Researcher: The target is a bacterial winged helix DNA-binding domain-containing protein.

Target sequence: MRLGIVSALAAADDMSLSFTELKSALSASDGNLGGHVRKLEDAGYVSYDKTFEGRTPRTDYRLTASGRRALEKYLNHLDAIIRATRSS

Starting minibinder: SKELQKILDKIMFWLKNKKMVDRKYKSKKKRIKIYEKQEKEINKMIDYLLSNGLVKENYDGDDDDPEEARLQVLFSGLRGMRLFVRKKLKKLQ

Predicted complex (target, then binder):
């Protein structure tokens, strides 16, 4: 789940998505997504910004530089694994 | 695995180049066509993962299975790319 959150944020414009957008993109439940995002915030991989859309509260999550580096490392490892499988 | 390599290549290219369409193409008509083509390609890749049973739409695991976690990262990346494209198309209409 947590690397999936990071991947979705990295793909987004300005590496940022609202909680609702992220939930929709991942087909996640509120409780599950909220818990994983909190752990990502604690690790420094994601930050948040609370704003308002009119009178409605809105929380936007943004991928940090640390979170981006973690994803890049993971994708490089995944690339190596897939190449090894492909060449067999 | 050839299809998985293509998907990963598209995601990695996307992460470096996602803003290129708005920067390179000033015509609304051209941008709409490019984004529509991108959405079709993204949907094909998503459908590949789902139709072959490689991912679950409602995955909530803790990445205990490394192979399943890898596939879920690709799936989540593609869904984020689709959201980007859908938002761009909505804005242009």
């Amino acid at each position: 789940m947590r690397l999936g959150i990071v991947s979705a944020l990295a793909a987004a414009d300005d590496m940022s998505l609202s909680f609702t957008e992220l939930k929709s993109a991942l087909s996640a439940s509120d409780g599950n997504l909220g818990g994983h995002v909190r752990k990502l915030e604690d690790a420094g991989y994601v930050s948040y910004d609370k704003t308002f859309e009119g009178r409605t509260p809105r929380t936007d999550y943004r991928l940090t530089a640390s979170g981006r580096r973690a994803l890049e490392k993971y994708l490089n490892h995944l690339d190596a694994i897939i190449r090894a499988t492909r060449s067999s | 695995s050839k299809e998985l390599q293509k998907i990963l290549d598209k995601i990695m290219f996307w992460l470096k180049n996602k803003k290129m369409v708005d920067r390179k193409y000033k015509s609304k008509k051209k941008r709409i066509k490019i984004y529509e083509k991108q959405e079709k390609e993204i949907n094909k890749m998503i459908d590949y993962l789902l139709s072959n049973g490689l991912v679950k739409e409602n995955y909530d695991g803790d990445d205990d299975d490394p192979e399943e976690a890898r596939l879920q990262v690709l799936f989540s990346g593609l869904r984020g790319m689709r959201l980007f494209v859908r938002k761009k198309l909505k804005k242009l209409q």

Modeller: The structures here are computed rather than measured, so every effect on binding is a prediction too.

Researcher: What happens with Ser1 to His, Tyr59 to Val and Arg79 to Met in the binder?

Modeller: Ser1 and Tyr59 only graze the target. Arg79, in helix 3, lies against target Ala25 and Leu26, hydrogen bonding to their backbones and to Ser27. These swaps are expected to hurt, so the start remains the incumbent. Val59 gains a backbone hydrogen bond to target Asn32, but Met79 keeps only the Ala25 contact. Losing arginine's hydrogen bonds may contribute.

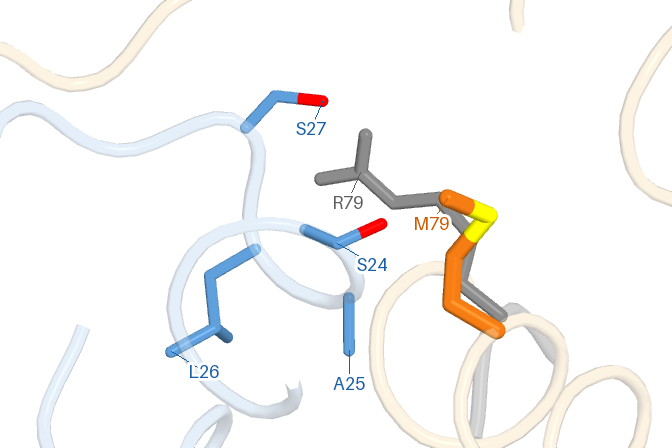
Binder Arg79 to Met beside target Ser24 through Ser27, with the old side chain gray, the new one orange and target residues blue. Dashes in these pictures mark polar contacts in a single prediction; the discussion ignores those that don't recur across predictions.

Researcher: And Gln38 to Glu?

Modeller: Gln38, in binder helix 2, has no lasting target contact. Predicted binding is about the same, and the incumbent stays. Glutamate finds no partner either, which probably makes its charge unimportant.

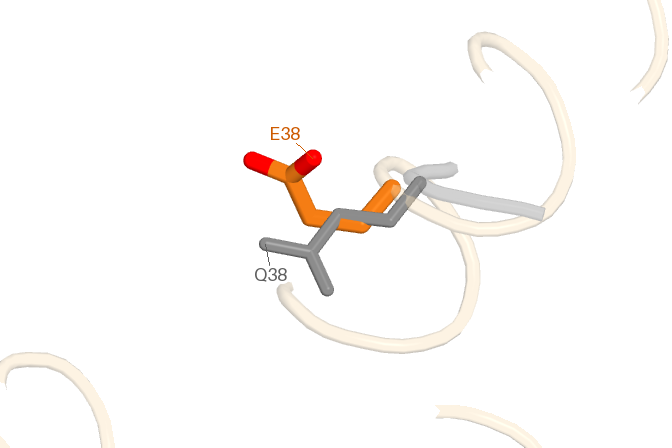
Binder Gln38 to Glu, with no target residue near enough to draw.

Researcher: What about Lys10 to Ala?

Modeller: Lys10 sits in binder helix 1 without engaging the target. The swap is expected to help, and this variant becomes the incumbent. Alanine makes no steady contact itself, but binder Leu8 now meets target Ile82, and binder Asp60 meets target Asn32. The effect seems indirect, perhaps through alanine's preference for helices.

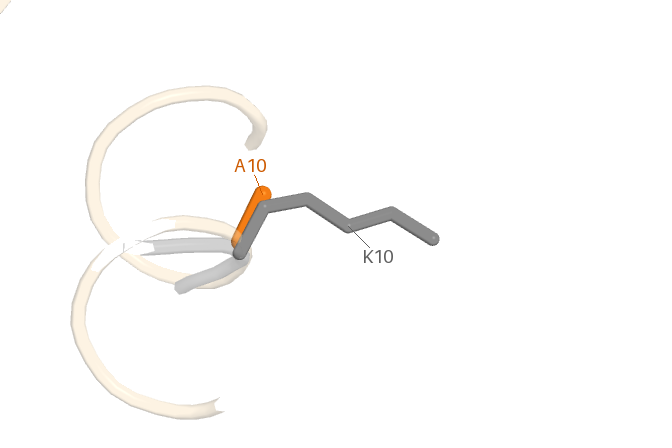
Binder Lys10 to Ala, with no target residue within drawing range.

Researcher: How do Lys2 to Gln, Leu4 to Phe and Leu83 to Gln fare?

Modeller: Lys2 and Leu4 brush the target, while Leu83 in helix 3 rests on target Leu17 and Glu21. The combination is expected to hurt. Gln83 hydrogen bonds to the Glu21 backbone but leaves Leu17, and some packing against target Leu78, Ile81 and Ile82 disappears. Reduced hydrophobic contact is a plausible cause.

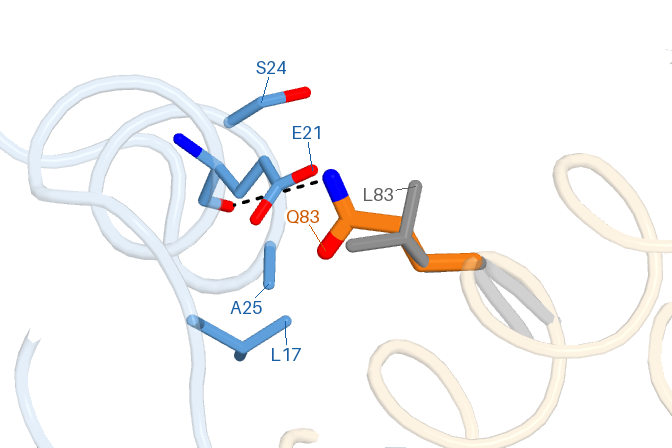
Binder Leu83 to Gln near target Leu17, Glu21, Ser24 and Ala25.

Researcher: Take Ser1 to Gln, Gln5 to Glu and Ser76 to Ile.

Modeller: Ser1 is peripheral. Gln5 hydrogen bonds to target Asp79 and touches Ile82 and Arg86, while Ser76 sits against target Gly4. This set is expected to hurt badly. The variant has no reliably modelled binding position, so there are no contacts to explain it. One guess is that branched isoleucine cannot fit so close to the target helix.

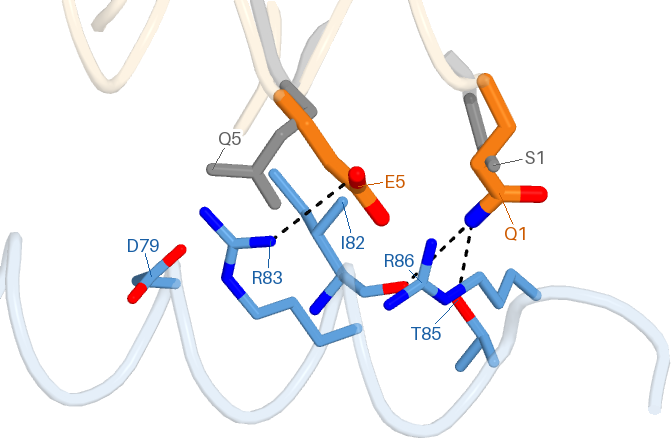
Binder Gln5 to Glu and Ser1 to Gln, with target Asp79, Ile82, Arg83, Thr85 and Arg86.

Researcher: And Ser76 to Ala alone?

Modeller: Serine's partner is target Gly4. The prediction is essentially unchanged, so the incumbent keeps serine. Alanine makes the same contact, suggesting the hydroxyl is dispensable.

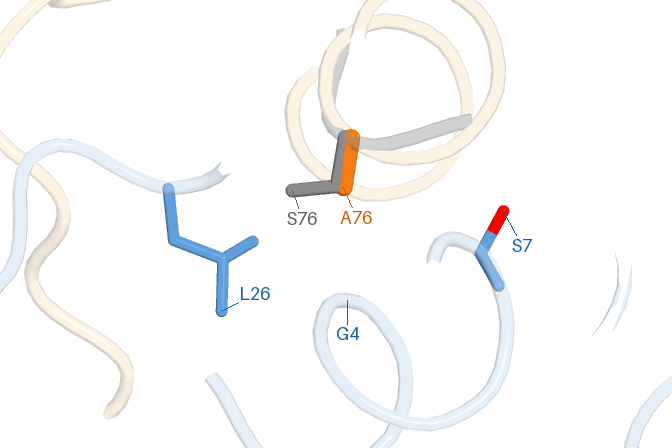
Binder Ser76 to Ala beside target Gly4, Ser7 and Leu26.

Researcher: What of Lys19 to Arg, Val73 to Arg and Phe84 to Lys?

Modeller: Lys19 forms a salt bridge with target Asp14. In helix 3, Val73 nestles against target Leu3 and Tyr74, its backbone bonding to Ser7, and Phe84 covers target Ala12 and Asp13. The swaps are expected to hurt severely, and no dependable bound arrangement emerges. Putting long, charged side chains at hydrophobic contacts could be responsible.

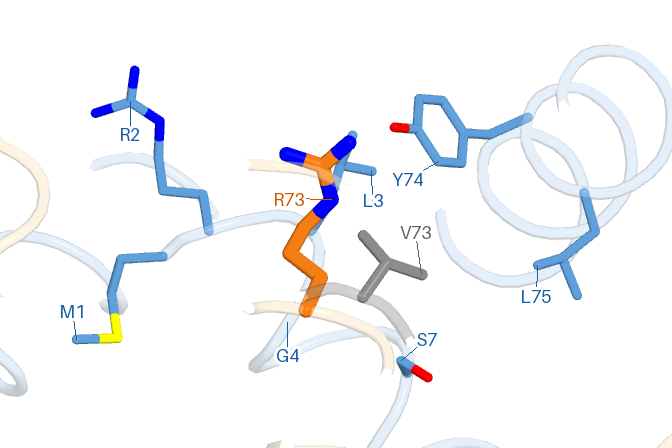
Binder Val73 to Arg, laid onto the earlier design's pose, near target Leu3, Gly4, Ser7 and Tyr74.

Researcher: Consider Met12 to Arg, Lys56 to Ala and Pro66 to Ser.

Modeller: Met12 in helix 1 skims target Leu75 and Asn76; the other two are loop residues without steady partners. Together the swaps are expected to help, and all enter the incumbent. Arg12 lies along Leu75 and hydrogen bonds to Asn76, which seems to suit its greasy stem and polar tip. Binder Leu4, Asp60 and Gly61 also gain contacts, though no swap can be credited alone.

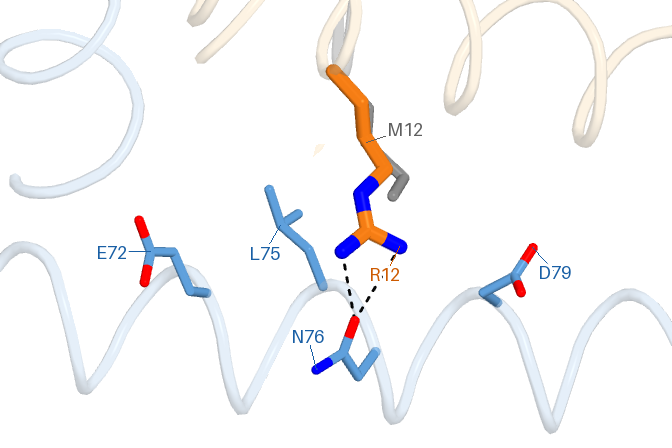
Binder Met12 to Arg with target Glu72, Leu75, Asn76 and Asp79.

Researcher: What do Gln5 to Glu, Lys29 to Glu and Asn58 to Asp do?

Modeller: Gln5 contacts target Asp79 and Ile82, Lys29 has no partner, and Asn58 grazes target Ser27. Little change is expected, and the incumbent stands. Glu5 trades the Asp79 hydrogen bond for salt bridges to target Arg83 and Arg86. Losses elsewhere, including binder Leu8 against target Leu78, may offset those gains.

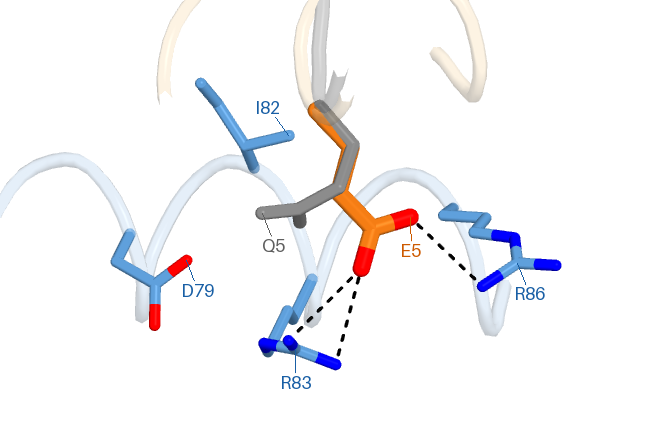
Binder Gln5 to Glu among target Asp79, Ile82, Arg83 and Arg86.

Researcher: And Arg12 to Asn, Asp60 to Ala and Asp63 to Tyr?

Modeller: Arg12 holds target Leu75 and Asn76. In the loop, Asp60 hydrogen bonds to target Asn32 and His36, while Asp63 bonds to the backbone of target Met1 through Leu3 and pairs with Arg2's charge. Replacing them is expected to hurt. Asn12 and Ala60 scarcely reach the target and Tyr63 has no steady contact, so the lost polar network probably matters.

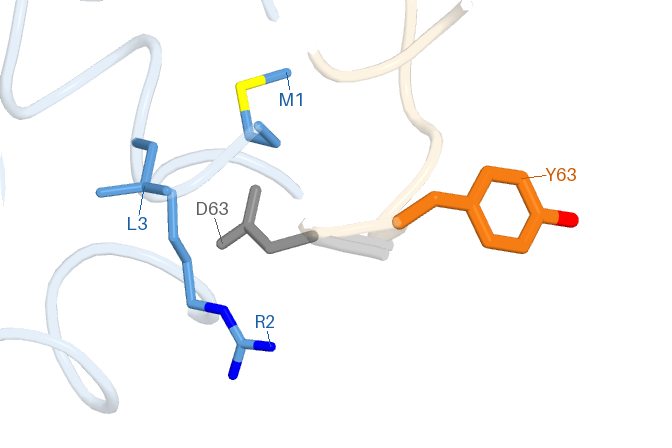
Binder Asp63 to Tyr beside target Met1, Arg2 and Leu3.

Researcher: How about Arg12 to Lys, Lys18 to Arg and Gly80 to Leu?

Modeller: Arg12 has those same partners, Lys18 hydrogen bonds to the backbones of target Ala10 and Ala12, and Gly80 lightly touches target Ala8 and Ala11. This variant is expected to hurt binding greatly. Lys12 and Arg18 form salt bridges with target Asp79 and Asp13 respectively, but the old hydrogen bonds vanish and Arg18 approaches the target's positive Arg68. Leu80 presses on target Ser7 and Ala8, possibly wedging the helices apart.

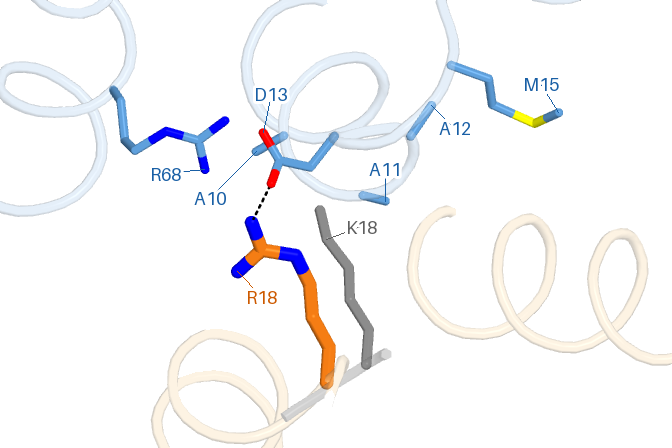
Binder Lys18 to Arg near target Ala10 through Asp13, Met15 and Arg68.

Researcher: What follows from Leu8 to His, Arg70 to Val and Gly77 to Leu?

Modeller: Leu8 sits among target Leu75, Leu78, Asp79 and Ile82. Arg70 leans on target Leu78 and Ile81, and Gly77's backbone bonds to target Ser7. The changes are expected to hurt a great deal. Val70 keeps its partners, but His8 loses both leucines and Leu77 meets Ser7 without the hydrogen bond. Polarity in a hydrophobic patch and crowding at glycine are both plausible causes.

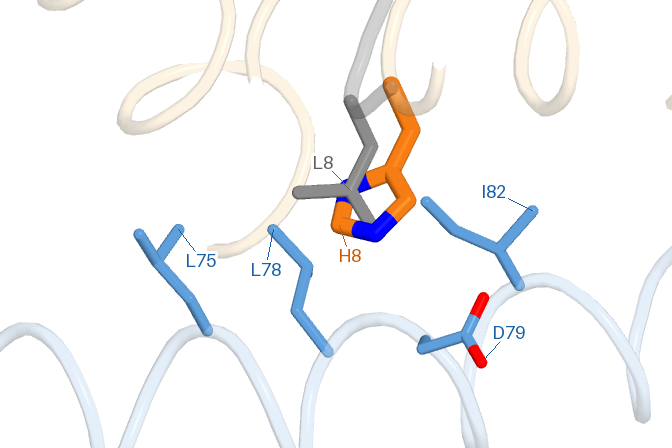
Binder Leu8 to His with target Leu75, Leu78, Asp79 and Ile82.

Researcher: And Val55 to Gly, Asn58 to Ala and Ser76 to Ala?

Modeller: In the loop, Val55 has no steady partner and Asn58 brushes target Ser27; Ser76 touches target Gly4. These are expected to help, and the variant becomes the incumbent. Ala76 also reaches target Leu26, while binder Asp64 engages target Arg2 and Leu3 as binder Asp63 gives up contacts. Since Ser76 to Ala alone was neutral earlier, a loop rearrangement may contribute.

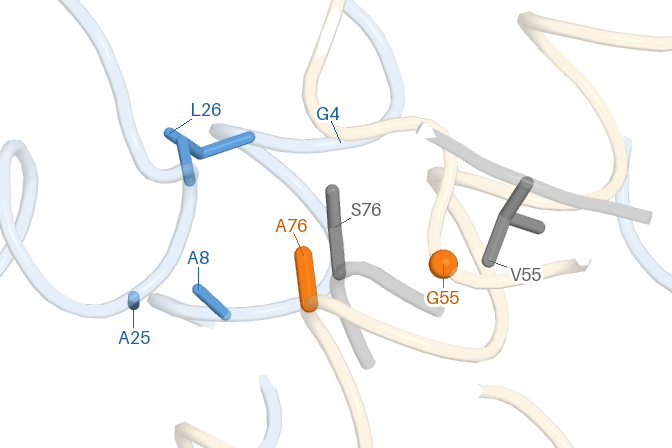
Binder Ser76 to Ala and Val55 to Gly, with target Gly4, Ala8, Ala25 and Leu26.

Researcher: Take Glu57 to Ala, Ala69 to Trp and Gln72 to Trp.

Modeller: Glu57 grazes target Ser27, Ala69 grazes target Tyr74, and Gln72 rests on target Leu26. The trio is expected to hurt sharply. Trp69 reaches target Met1, Leu3 and Tyr74, and Trp72 keeps Leu26. However, binder Asp64 loses target Arg2 and Leu3, and binder Ala76 loses Leu26, suggesting the big rings displace useful contacts.

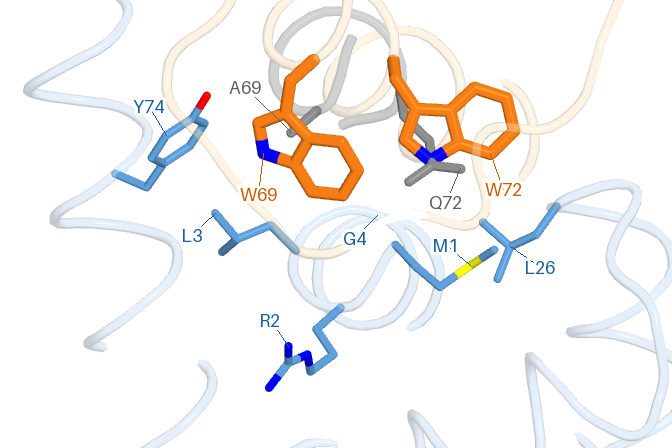
Binder Gln72 to Trp and Ala69 to Trp near target Met1, Leu3, Leu26 and Tyr74.

Researcher: What about Arg79 to Lys?

Modeller: Arg79 now touches target Ala25 and hydrogen bonds to Ser27 and the Ser24 backbone. The swap is expected to neither help nor hurt, and is not kept. Lysine retains all but the Ser27 bond, so another long, positive donor apparently suffices.

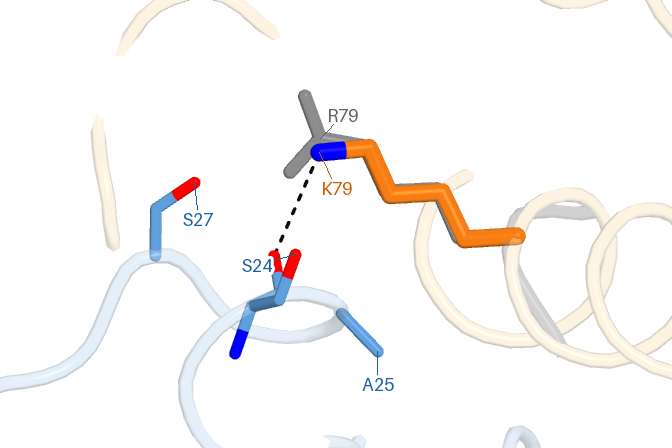
Binder Arg79 to Lys beside target Ser24, Ala25 and Ser27.

Researcher: And Val73 to Tyr?

Modeller: Val73 still contacts target Leu3, Ser7 and Tyr74. This single swap is expected to hurt considerably. Tyrosine additionally reaches target Leu71, Leu75 and Leu78, yet binder Leu74 loses target Leu78 and binder Leu15 loses target Ala11. The ring is probably too large to fit without disturbing the surrounding packing.

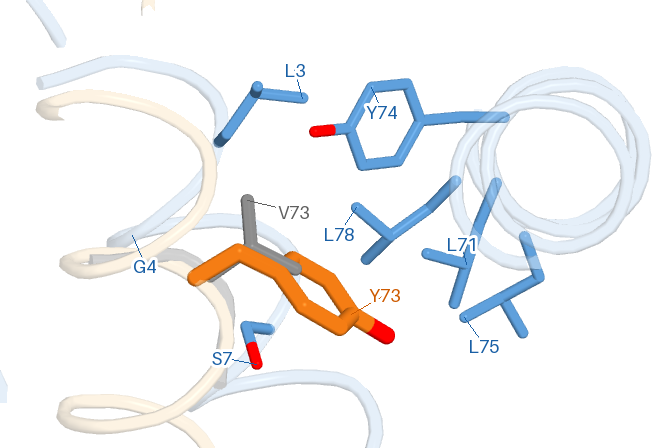
Binder Val73 to Tyr among target Leu3, Ser7, Leu71, Tyr74, Leu75 and Leu78.

Researcher: How do Asp60 to Met, Asp64 to Tyr and Val73 to Asn fare?

Modeller: Asp60 bonds to target Asn32 and His36, Asp64 pairs with target Arg2, and Val73 lies against target Leu3 and Tyr74. The swaps are expected to hurt heavily. Met60 packs without hydrogen bonding, and Tyr64 disengages. Asn73 adds hydrogen bonds to target Gly4 and Tyr74, but these may not repay burying an amide and losing the loop's acidic anchors.

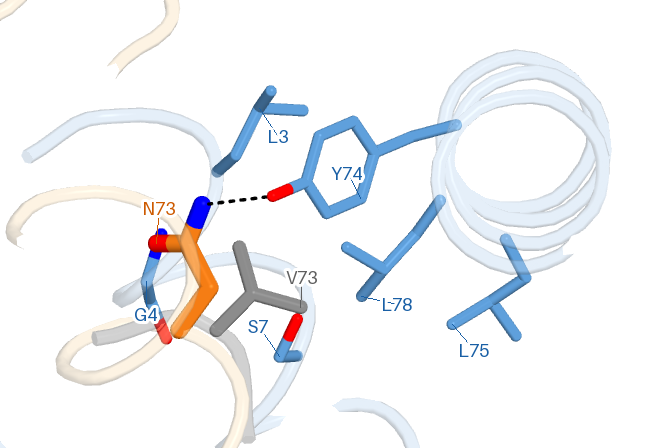
Binder Val73 to Asn near target Leu3, Gly4, Ser7 and Tyr74.

Researcher: What of Glu57 to Gln, Ala69 to Ile and Val73 to Glu?

Modeller: Glu57 and Ala69 hardly reach the target, while Val73 occupies the same site by target Leu3 and Tyr74. This combination is expected to hurt badly. Gln57 and Ile69 make no steady contact. Glu73 stays in place and bonds to the backbone of target Met1, but binder Trp14, Lys18 and Asp60 lose hydrogen bonds. Burying a charge is a likely cost.

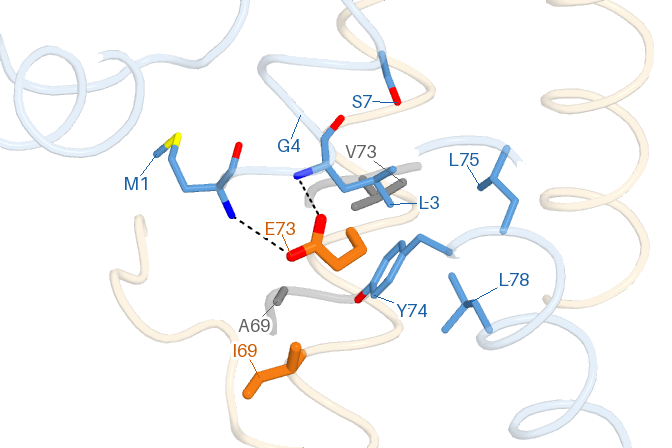
Binder Val73 to Glu and Ala69 to Ile, with target Met1, Leu3, Ser7 and Tyr74.

Researcher: Which design is best overall?

Modeller: The incumbent carrying Lys10 to Ala, Met12 to Arg, Val55 to Gly, Lys56 to Ala, Asn58 to Ala, Pro66 to Ser and Ser76 to Ala. It is predicted to bind far better than the start, with a confidently modelled interface.

Final sequence: SKELQKILDAIRFWLKNKKMVDRKYKSKKKRIKIYEKQEKEINKMIDYLLSNGLGAEAYDGDDDDSEEARLQVLFAGLRGMRLFVRKKLKKLQ

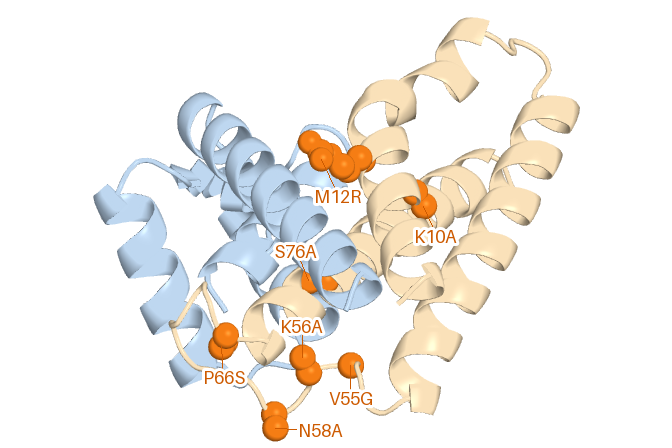
The whole final complex, with the target pale blue, the binder pale orange and side chains that differ from the start as orange spheres.

Researcher: So what does this target want from a binder?

Modeller: The predictions favor closely fitted hydrophobic side chains: binder Leu8 against target Leu75, Leu78 and Ile82, binder Leu83 against target Leu17, and binder Val73 against target Leu3 and Tyr74. They also favor small residues at binder positions 76, 77 and 80, facing the target's first helix.

Around that core, they favor polar partners: binder Arg12 for target Asn76, binder Lys18 for the backbones of target Ala10 and Ala12, and arginine or lysine at binder position 79. In the binder loop, acidic Asp60 and Asp64 suit target Asn32 and Arg2 respectively.

They argue against bulky or polar replacements for Val73, large residues where the helices meet closely, and stripping the loop's aspartates. Most of this is inferred from combined swaps, but Val73 to Tyr alone shows that touching more of the target can still weaken predicted binding.